# Mutating a nanobody against a Sediminimonas HPt domain-containing protein

Target, the HPt domain-containing protein: MVQKKPDITAEQDAILERALAPVRARFIEAIEGHILSFEALRREARNGHSSKESLKEIGQLAHKIAGIAGSVGYEEIGEAASTVERRVLECEASALDDGDRLASVDEVLEPLLELLEMKLDD

Starting nanobody, numbered sequentially: QVQLQESGGGVVGPGGSLRLACAFSGRTSRRHNNAWFRQTPGEERDFVAAIKYIRFKTSYGDFVEGRFTITRDNAKNTVNLQMNFLKPEDTADYYCAAVRKKSSGWEPIYWGQGTQVTVSS

Folding the sequences together gives this model.
């Protein structure tokens, strides 16, 4: 006997989307603040007074973004944020001077900023 | 609510320059993108230039052809439009606006009262 079952996958997807929607909304609401924080930290790092700490804070913020972005369906943002965090950790372990560390982090930070800005625009 | 006040319009000869200023104030004035539009009598308002409050990215109408520069000074709560190499075709009322970025372009939210620019031949 072939039983006609409801489409449980569609129902489970709807339940999951309902649970994730508030998290996604909060993530979107935070994007402006994230961009402003990265810009301020990058500016502080260029100033040279506390560039090692500013780069560490960039990595910490990127870690936070990476932890949330993938779970709410923003995989490209999550990957870009993870790359920023990884680059900061690599620079912390390197013998590079502060200027070279900043340039190395900035190389991967700029793509993340562009992705965040694109999400903010819509 | 944002309030916008334009200044700097006037009369100039072809090839001349003018600098328009837009002072903005209000509860959330720093969190709006800004734009300039222009209008000739009987026409719809044409997009001139916009500047985002985040990262200060700019965009320009095609007719600008590199002649105008929009800037924003958050310390002074102003947006400026530097207009160089002015042509008679640039004669219009120029309006500052607070705008929202949309996929179809820039959506005005608040308008200033306008300032007249006349490029006499």
């Amino acid at each position: 006997m072939v039983q006609k079952k409801p489409d449980i996958t569609a129902e489970q997807d709807a339940i999951l989307e309902r649970a994730l929607a508030p998290v996604r909304a909060r993530f979107i609401e935070a994007i402006e603040g994230h961009i402003l924080s990265f810009e301020a930290l990058r500016r502080e790092a260029r100033n040279g007074h506390s560039s090692k700490e500013s780069l560490k804070e960039i990595g910490q913020l990127a870690h936070k973004i990476a932890g949330i972005a993938g779970s709410v369906g923003y995989e490209e943002i999550g990957e870009a944020a993870s790359t920023v965090e990884r680059r900061v950790l690599e620079c912390e372990a390197s013998a590079l001077d502060d200027g070279d560390r900043l340039a190395s982090v900035d190389e991967v930070l700029e793509p993340l900023l562009e992705l965040l800005e694109m999400k903010l625009d819509d | 609510q944002v309030q916008l006040q334009e200044s700097g319009g006037g009369v100039v000869g072809p090839g001349g320059s003018l600098r328009l200023a837009c002072a903005f104030s209000g509860r959330t004035s720093r969190r709006h993108n800004n734009a300039w539009f222009r209008q000739t009598p009987g026409e719809e308002r044409d997009f001139v230039a916009a500047i985002k409050y985040i990262r200060f990215k700019t965009s320009y109408g095609d007719f600008v052809e590199g002649r105008f520069t929009i800037t924003r000074d958050n310390a002074k709560n102003t947006v400026n439009l530097q207009m160089n190499f002015l042509k008679p075709e640039d004669t219009a009322d120029y309006y500052c606006a607070a705008v929202r970025k949309k996929s179809s372009g820039w959506e005005p939210i608040y308008w200033g009262q306008g300032t007249q620019v006349t490029v006499s031949s």

Nothing here is measured: every structure and binding effect is a computed prediction.

## Y53R, I54L, K101R

In the nanobody's CDR2, Y53 hydrogen-bonds to target E32, and I54 touches target I35, L36 and E117. K101, in CDR3, meets target D121. Does this mutant bind more strongly?

Prediction: No, it appears comparable. R53 forms a salt bridge with E32, but L54 touches only E32 and salt bridges elsewhere disappear, so gains and losses may cancel.

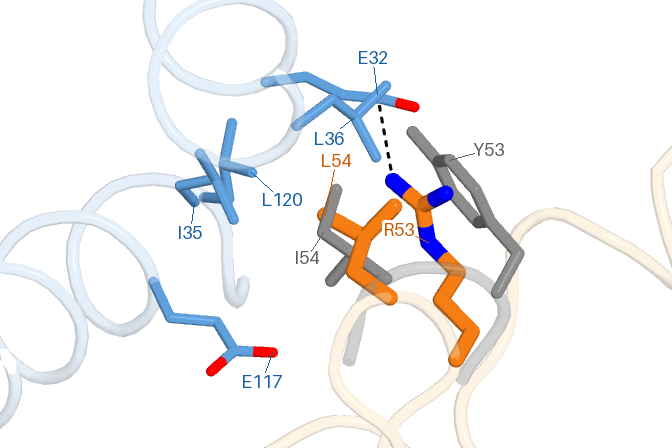
I54L and Y53R near target E32, I35 and L36, with old side chains gray, new ones orange and target residues blue. In every panel, a dashed line is a polar contact in that particular model; the text counts only contacts that most of the models share.

## K52T, I54L

K52 pairs with target E117 and D121, while I54 rests on I35, L36 and E117. Is this mutant preferred over the starting design?

Prediction: Yes, it binds far better and becomes the current lead. T52 hydrogen-bonds to E117, L54 covers E32, I35 and L36, and the nanobody's N33 reaches D121. Compact threonine may let the loop settle, though neither mutation is isolated.

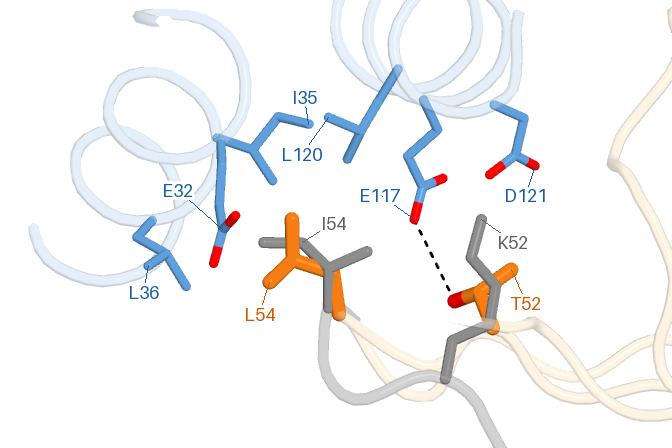
I54L and K52T near target I35, L36 and E117.

## Y53Q, L54Y, R55N

Y53 now grazes target L120 and D121, and L54 covers E32, I35 and L36. R55 lies across I35 and L113, pairing with E39, E110, E114 and E117. What happens to binding?

Prediction: It likely drops sharply. No reliable binding pose emerges, leaving the cause unresolved.

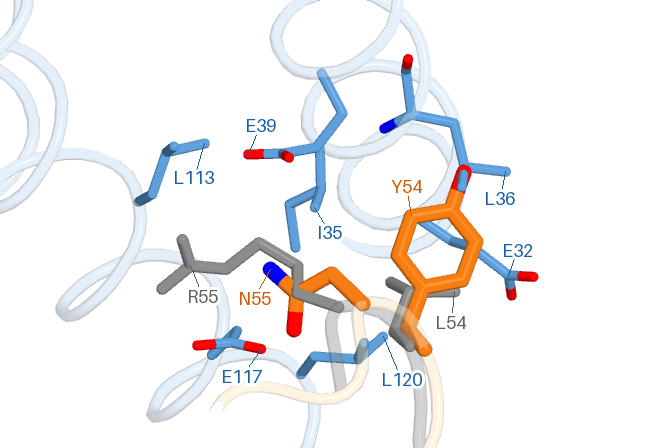
L54Y and R55N overlaid on the earlier pose, near target I35, L36 and E39.

## Y53M, R100K

Y53 and CDR3's R100 both skim target D121, with Y53 also near L120. How does affinity respond?

Prediction: It decreases. M53 meets L120 and K100 meets D121, but T52 loses E117 and L54 loses L36, suggesting that CDR2 shifts unfavorably.

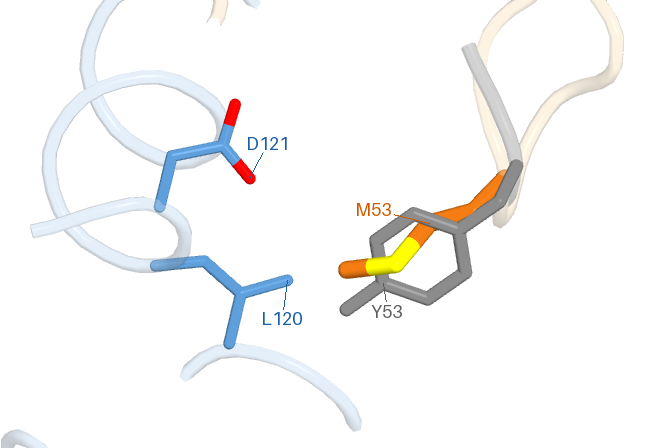
Y53M beside target L120 and D121.

## R55K, K57G, R100S

R55 pairs with the target's glutamate cluster, its CDR2 neighbor K57 pairs with E110, and R100 brushes D121. Does the nanobody hold on differently?

Prediction: Yes, it loses much of its hold and has no dependable pose. Shedding positive charge against an acidic surface may contribute.

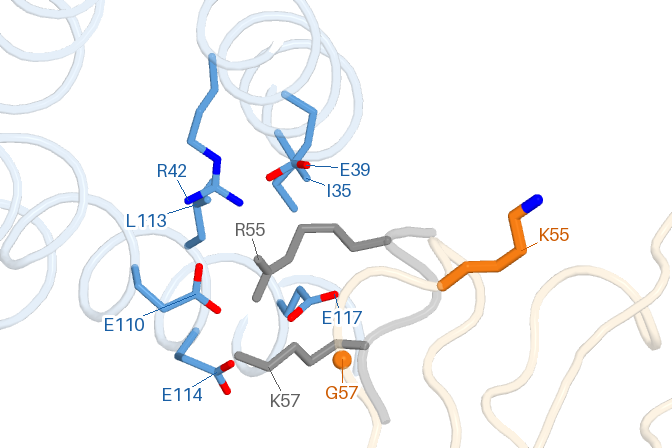
R55K and K57G overlaid on the earlier pose, near target E39, E110 and E114.

## R31Y, T52S, L54I

CDR1's R31 pairs with target E32, T52 hydrogen-bonds to and rests on E117, and L54 covers I35 and L36. Is binding stronger?

Prediction: No, it appears weaker. I54 keeps those contacts, but Y31 loses the salt bridge, and S52 retains only the hydrogen bond, lacking threonine's methyl group. Either loss could matter.

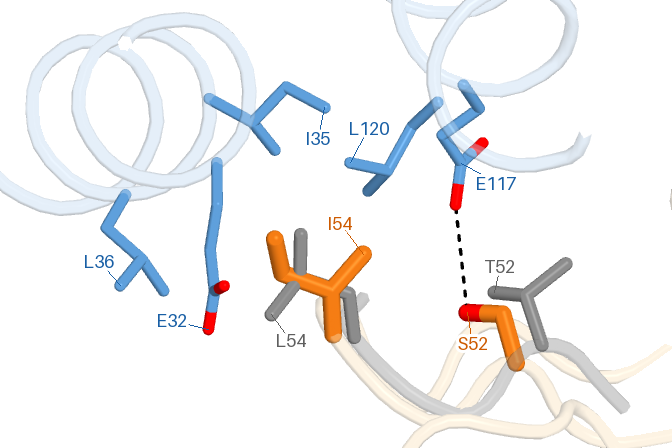
L54I and T52S near target I35, L36 and E117.

## R55N

R55 supplies both charge for the target's glutamates and a long stem against I35 and L113. Is asparagine preferred?

Prediction: No, the current lead binds far better, and the mutant finds no convincing pose. Short, polar asparagine probably replaces neither the packing nor the salt bridges. This mutation could alone explain the earlier Y53Q, L54Y, R55N result.

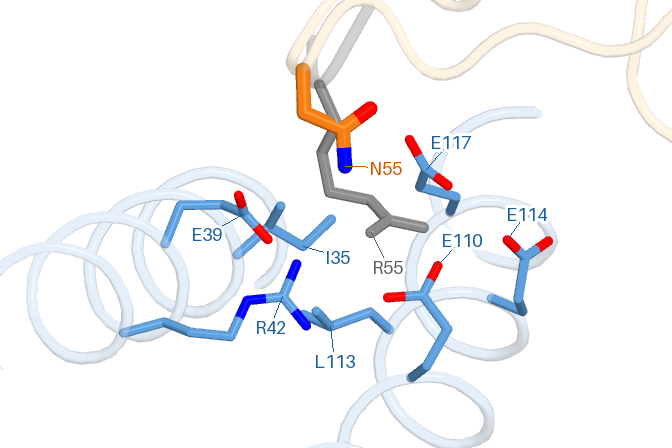
R55N overlaid on the earlier pose, near target I35, E39 and L113.

## N33T, T52R, K101H

CDR1's N33 hydrogen-bonds to target D121, and T52 to E117. K101 pairs with E114 and touches E117, M118 and D121. What happens to binding?

Prediction: It likely falls steeply. T33 keeps its hydrogen bond and R52 gains salt bridges, while H101 retains only M118. Like the original lysine, arginine may be too long for position 52.

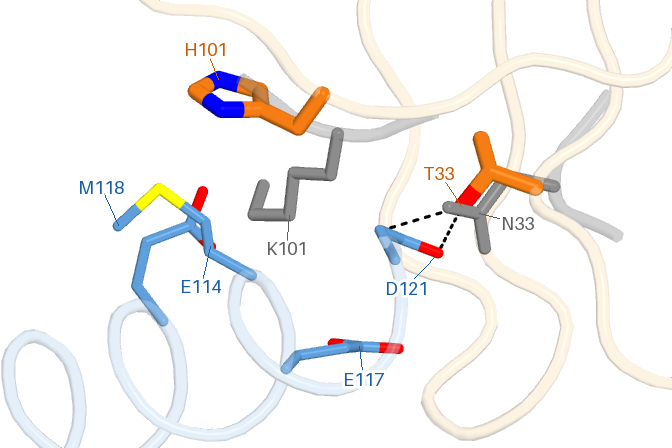
K101H and N33T near target E114, M118 and D121.

## R30N, K101R, S103G

CDR1's R30 has no lasting target contact, K101 spans E114 to D121, and CDR3's S103 grazes M118. What is the effect on affinity?

Prediction: It decreases. R101 touches only M118, and the nanobody's R55 also loses its E114 salt bridge. Weaker engagement of E114 is a plausible cause.

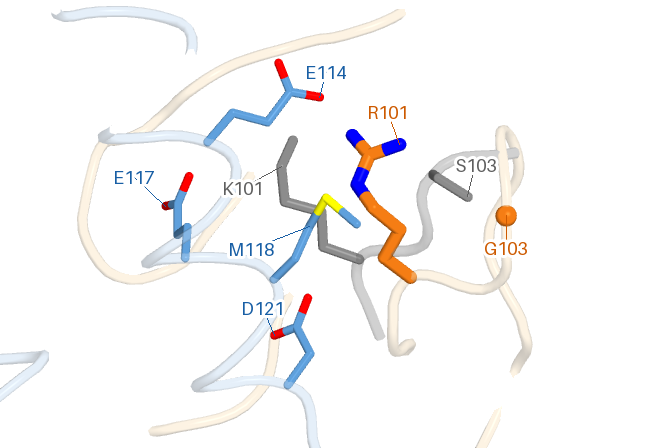
K101R and S103G near target E114 and M118.

## Y53W

Y53 makes only glancing contact with target L120 and D121. Does tryptophan change the grip?

Prediction: Yes, it holds on better and becomes the current lead. W53 packs against E32 and L120 and hydrogen-bonds to D121. Its larger ring probably fills space that tyrosine leaves open while offering an NH donor.

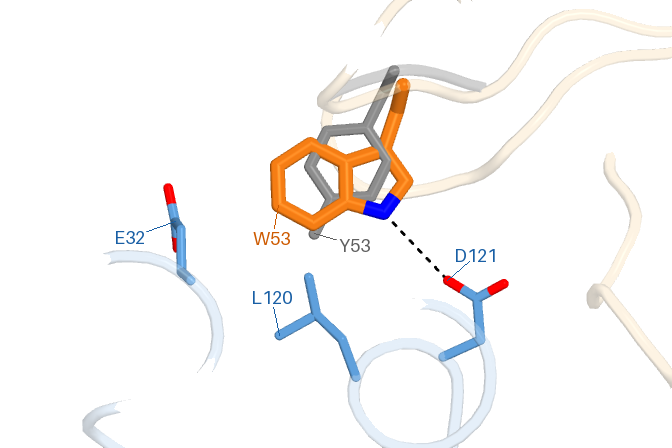
Y53W among target E32, L120 and D121.

## R55I, K57R, K101N

R55 pairs with the target's glutamates but sits near the like-charged R42. K57 pairs with E110, and K101 with E114. Does this mutant bind more strongly?

Prediction: Yes, it appears stronger, making it the current lead. I55 packs on I35, E39 and L113, R57 pairs with E110, E114 and E117, and N101 touches M118 and D121. The work seems to be redistributed: isoleucine covers the hydrophobic patch without repelling R42, while R57 takes over the charge pairing.

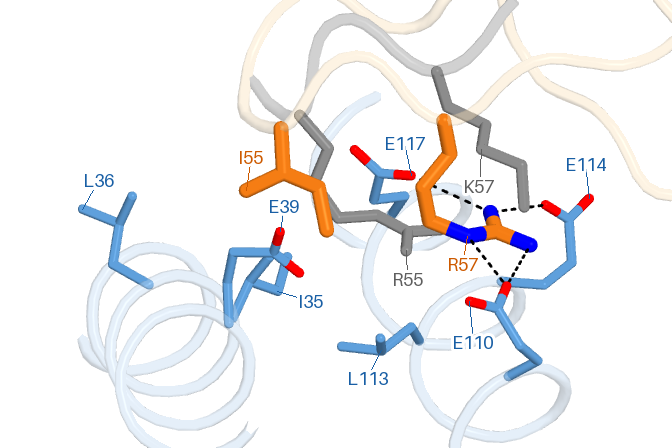
R55I and K57R near target I35, L113, E110 and E117.

## T28G, R100K

CDR1's T28 has no persistent target contact, and R100 only skims D121. Is this mutant preferred?

Prediction: No, neither design binds noticeably better. Contacts stay much the same, as suits peripheral positions, and the current lead stands.

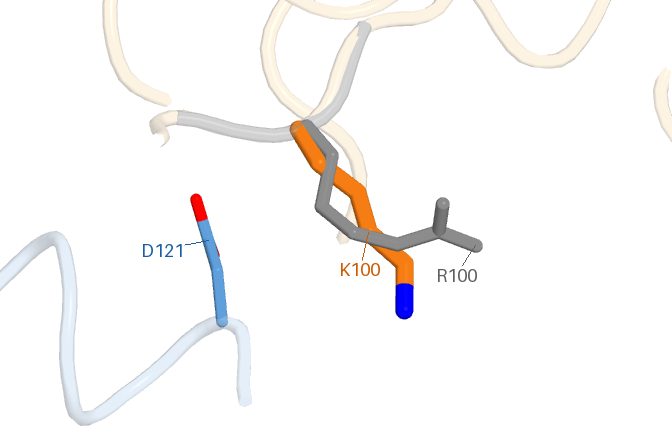
R100K beside target D121.

## R57Y, R100F, S103T

R57 pairs with target E110, E114 and E117, while R100 and S103 brush D121 and M118 respectively. What happens to binding?

Prediction: It likely drops sharply, with no reliable pose. Losing R57 is the leading suspect, since tyrosine cannot form its salt bridges.

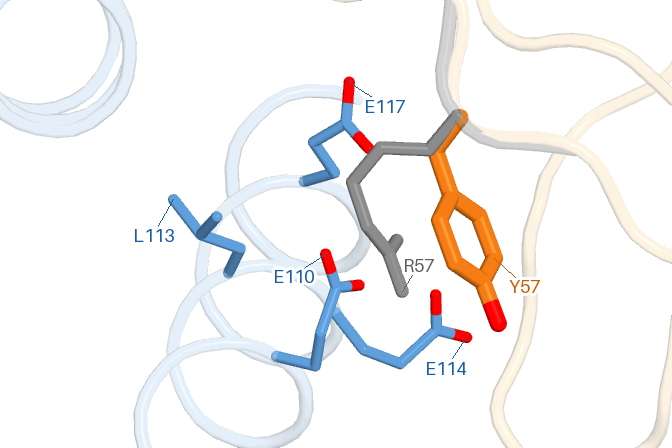
R57Y overlaid on the earlier pose, near target E110, E114 and E117.

## W53F, R57H, N101F

W53 engages target L120 and D121, R57 the glutamates, and N101 both M118 and D121. How does affinity respond?

Prediction: It decreases greatly, and the pose is uncertain. F53 has no side-chain donor and histidine is mostly uncharged, so several polar links may vanish together.

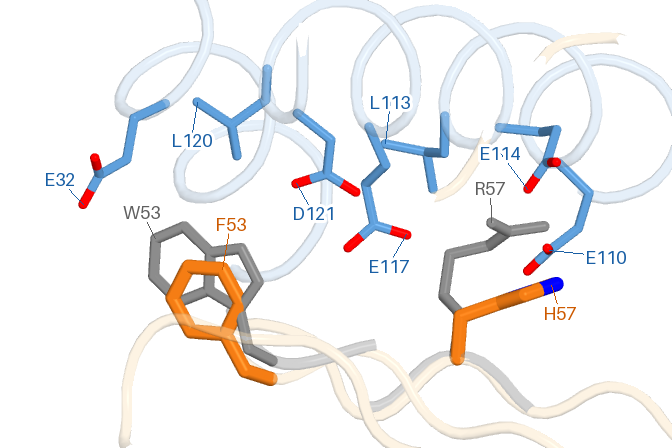
R57H and W53F overlaid on the earlier pose, near target E114, L120 and D121.

## N33T, I55L, R100K

N33 hydrogen-bonds to target D121, I55 covers I35, E39 and L113, and R100 grazes D121. Does the hold change?

Prediction: Yes, it loosens greatly. L55 trades L113 for E117, and R57 loses its L113 contact and E114 salt bridge, although other contacts appear. Leucine's shape may fit poorly, but N33T, present in another much weaker mutant, is also suspect.

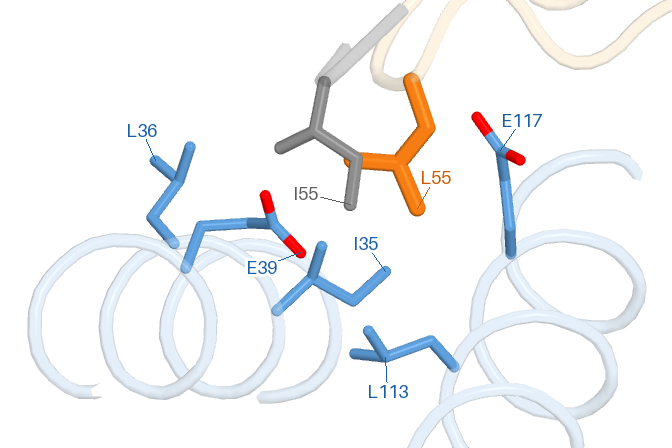
I55L near target I35, L113 and E117.

## H32K, V99A, S103G

The nanobody's H32 (CDR1) and V99 (CDR3) make no steady target contact, and S103 skims M118. Is binding stronger?

Prediction: Yes, it appears stronger, and this mutant becomes the current lead. Target E114 gains a hydrogen bond from N101 and loses its salt bridge with R57. The mutated residues add no contacts, so the gain has no clear explanation.

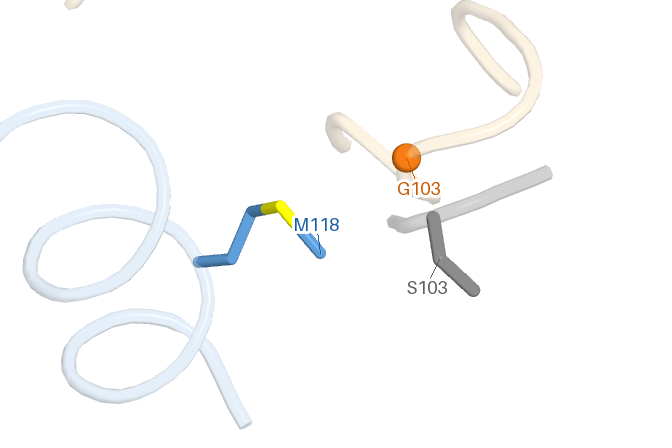
S103G beside target M118.

## What this target wants

The best design carries H32K, K52T, Y53W, I54L, R55I, K57R, V99A, K101N and S103G. It is predicted to bind far better than the start, in a confidently modelled pose.

Final sequence: QVQLQESGGGVVGPGGSLRLACAFSGRTSRRKNNAWFRQTPGEERDFVAAITWLIFRTSYGDFVEGRFTITRDNAKNTVNLQMNFLKPEDTADYYCAAARNKGSGWEPIYWGQGTQVTVSS

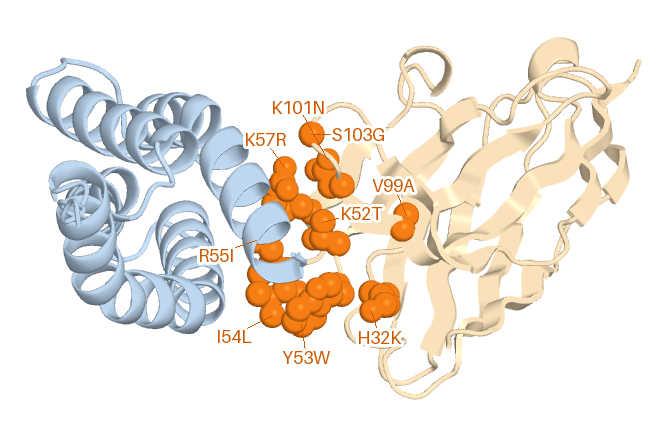
The whole final complex, with the target pale blue, the nanobody pale orange and mutated side chains as orange spheres.

The predictions favor a CDR2 that covers the hydrophobic residues of the target's helices and pairs with the acids around them. That means compact threonine at 52 for E117, tryptophan at 53 for L120 and D121, leucine at 54 for I35 and L36, and isoleucine at 55 for I35 and L113, alongside arginine at 57 for E110 and E117. The nanobody's R31, N33 and N101 add polar links to target E32, D121 and E114 respectively.

They disfavor asparagine at 55 and, less certainly because other mutations came along, long basic residues at 52, threonine at 33, leucine at 55 and loss of charge at 57. Even on this acidic surface, placing a positive charge well seems to matter more than adding another.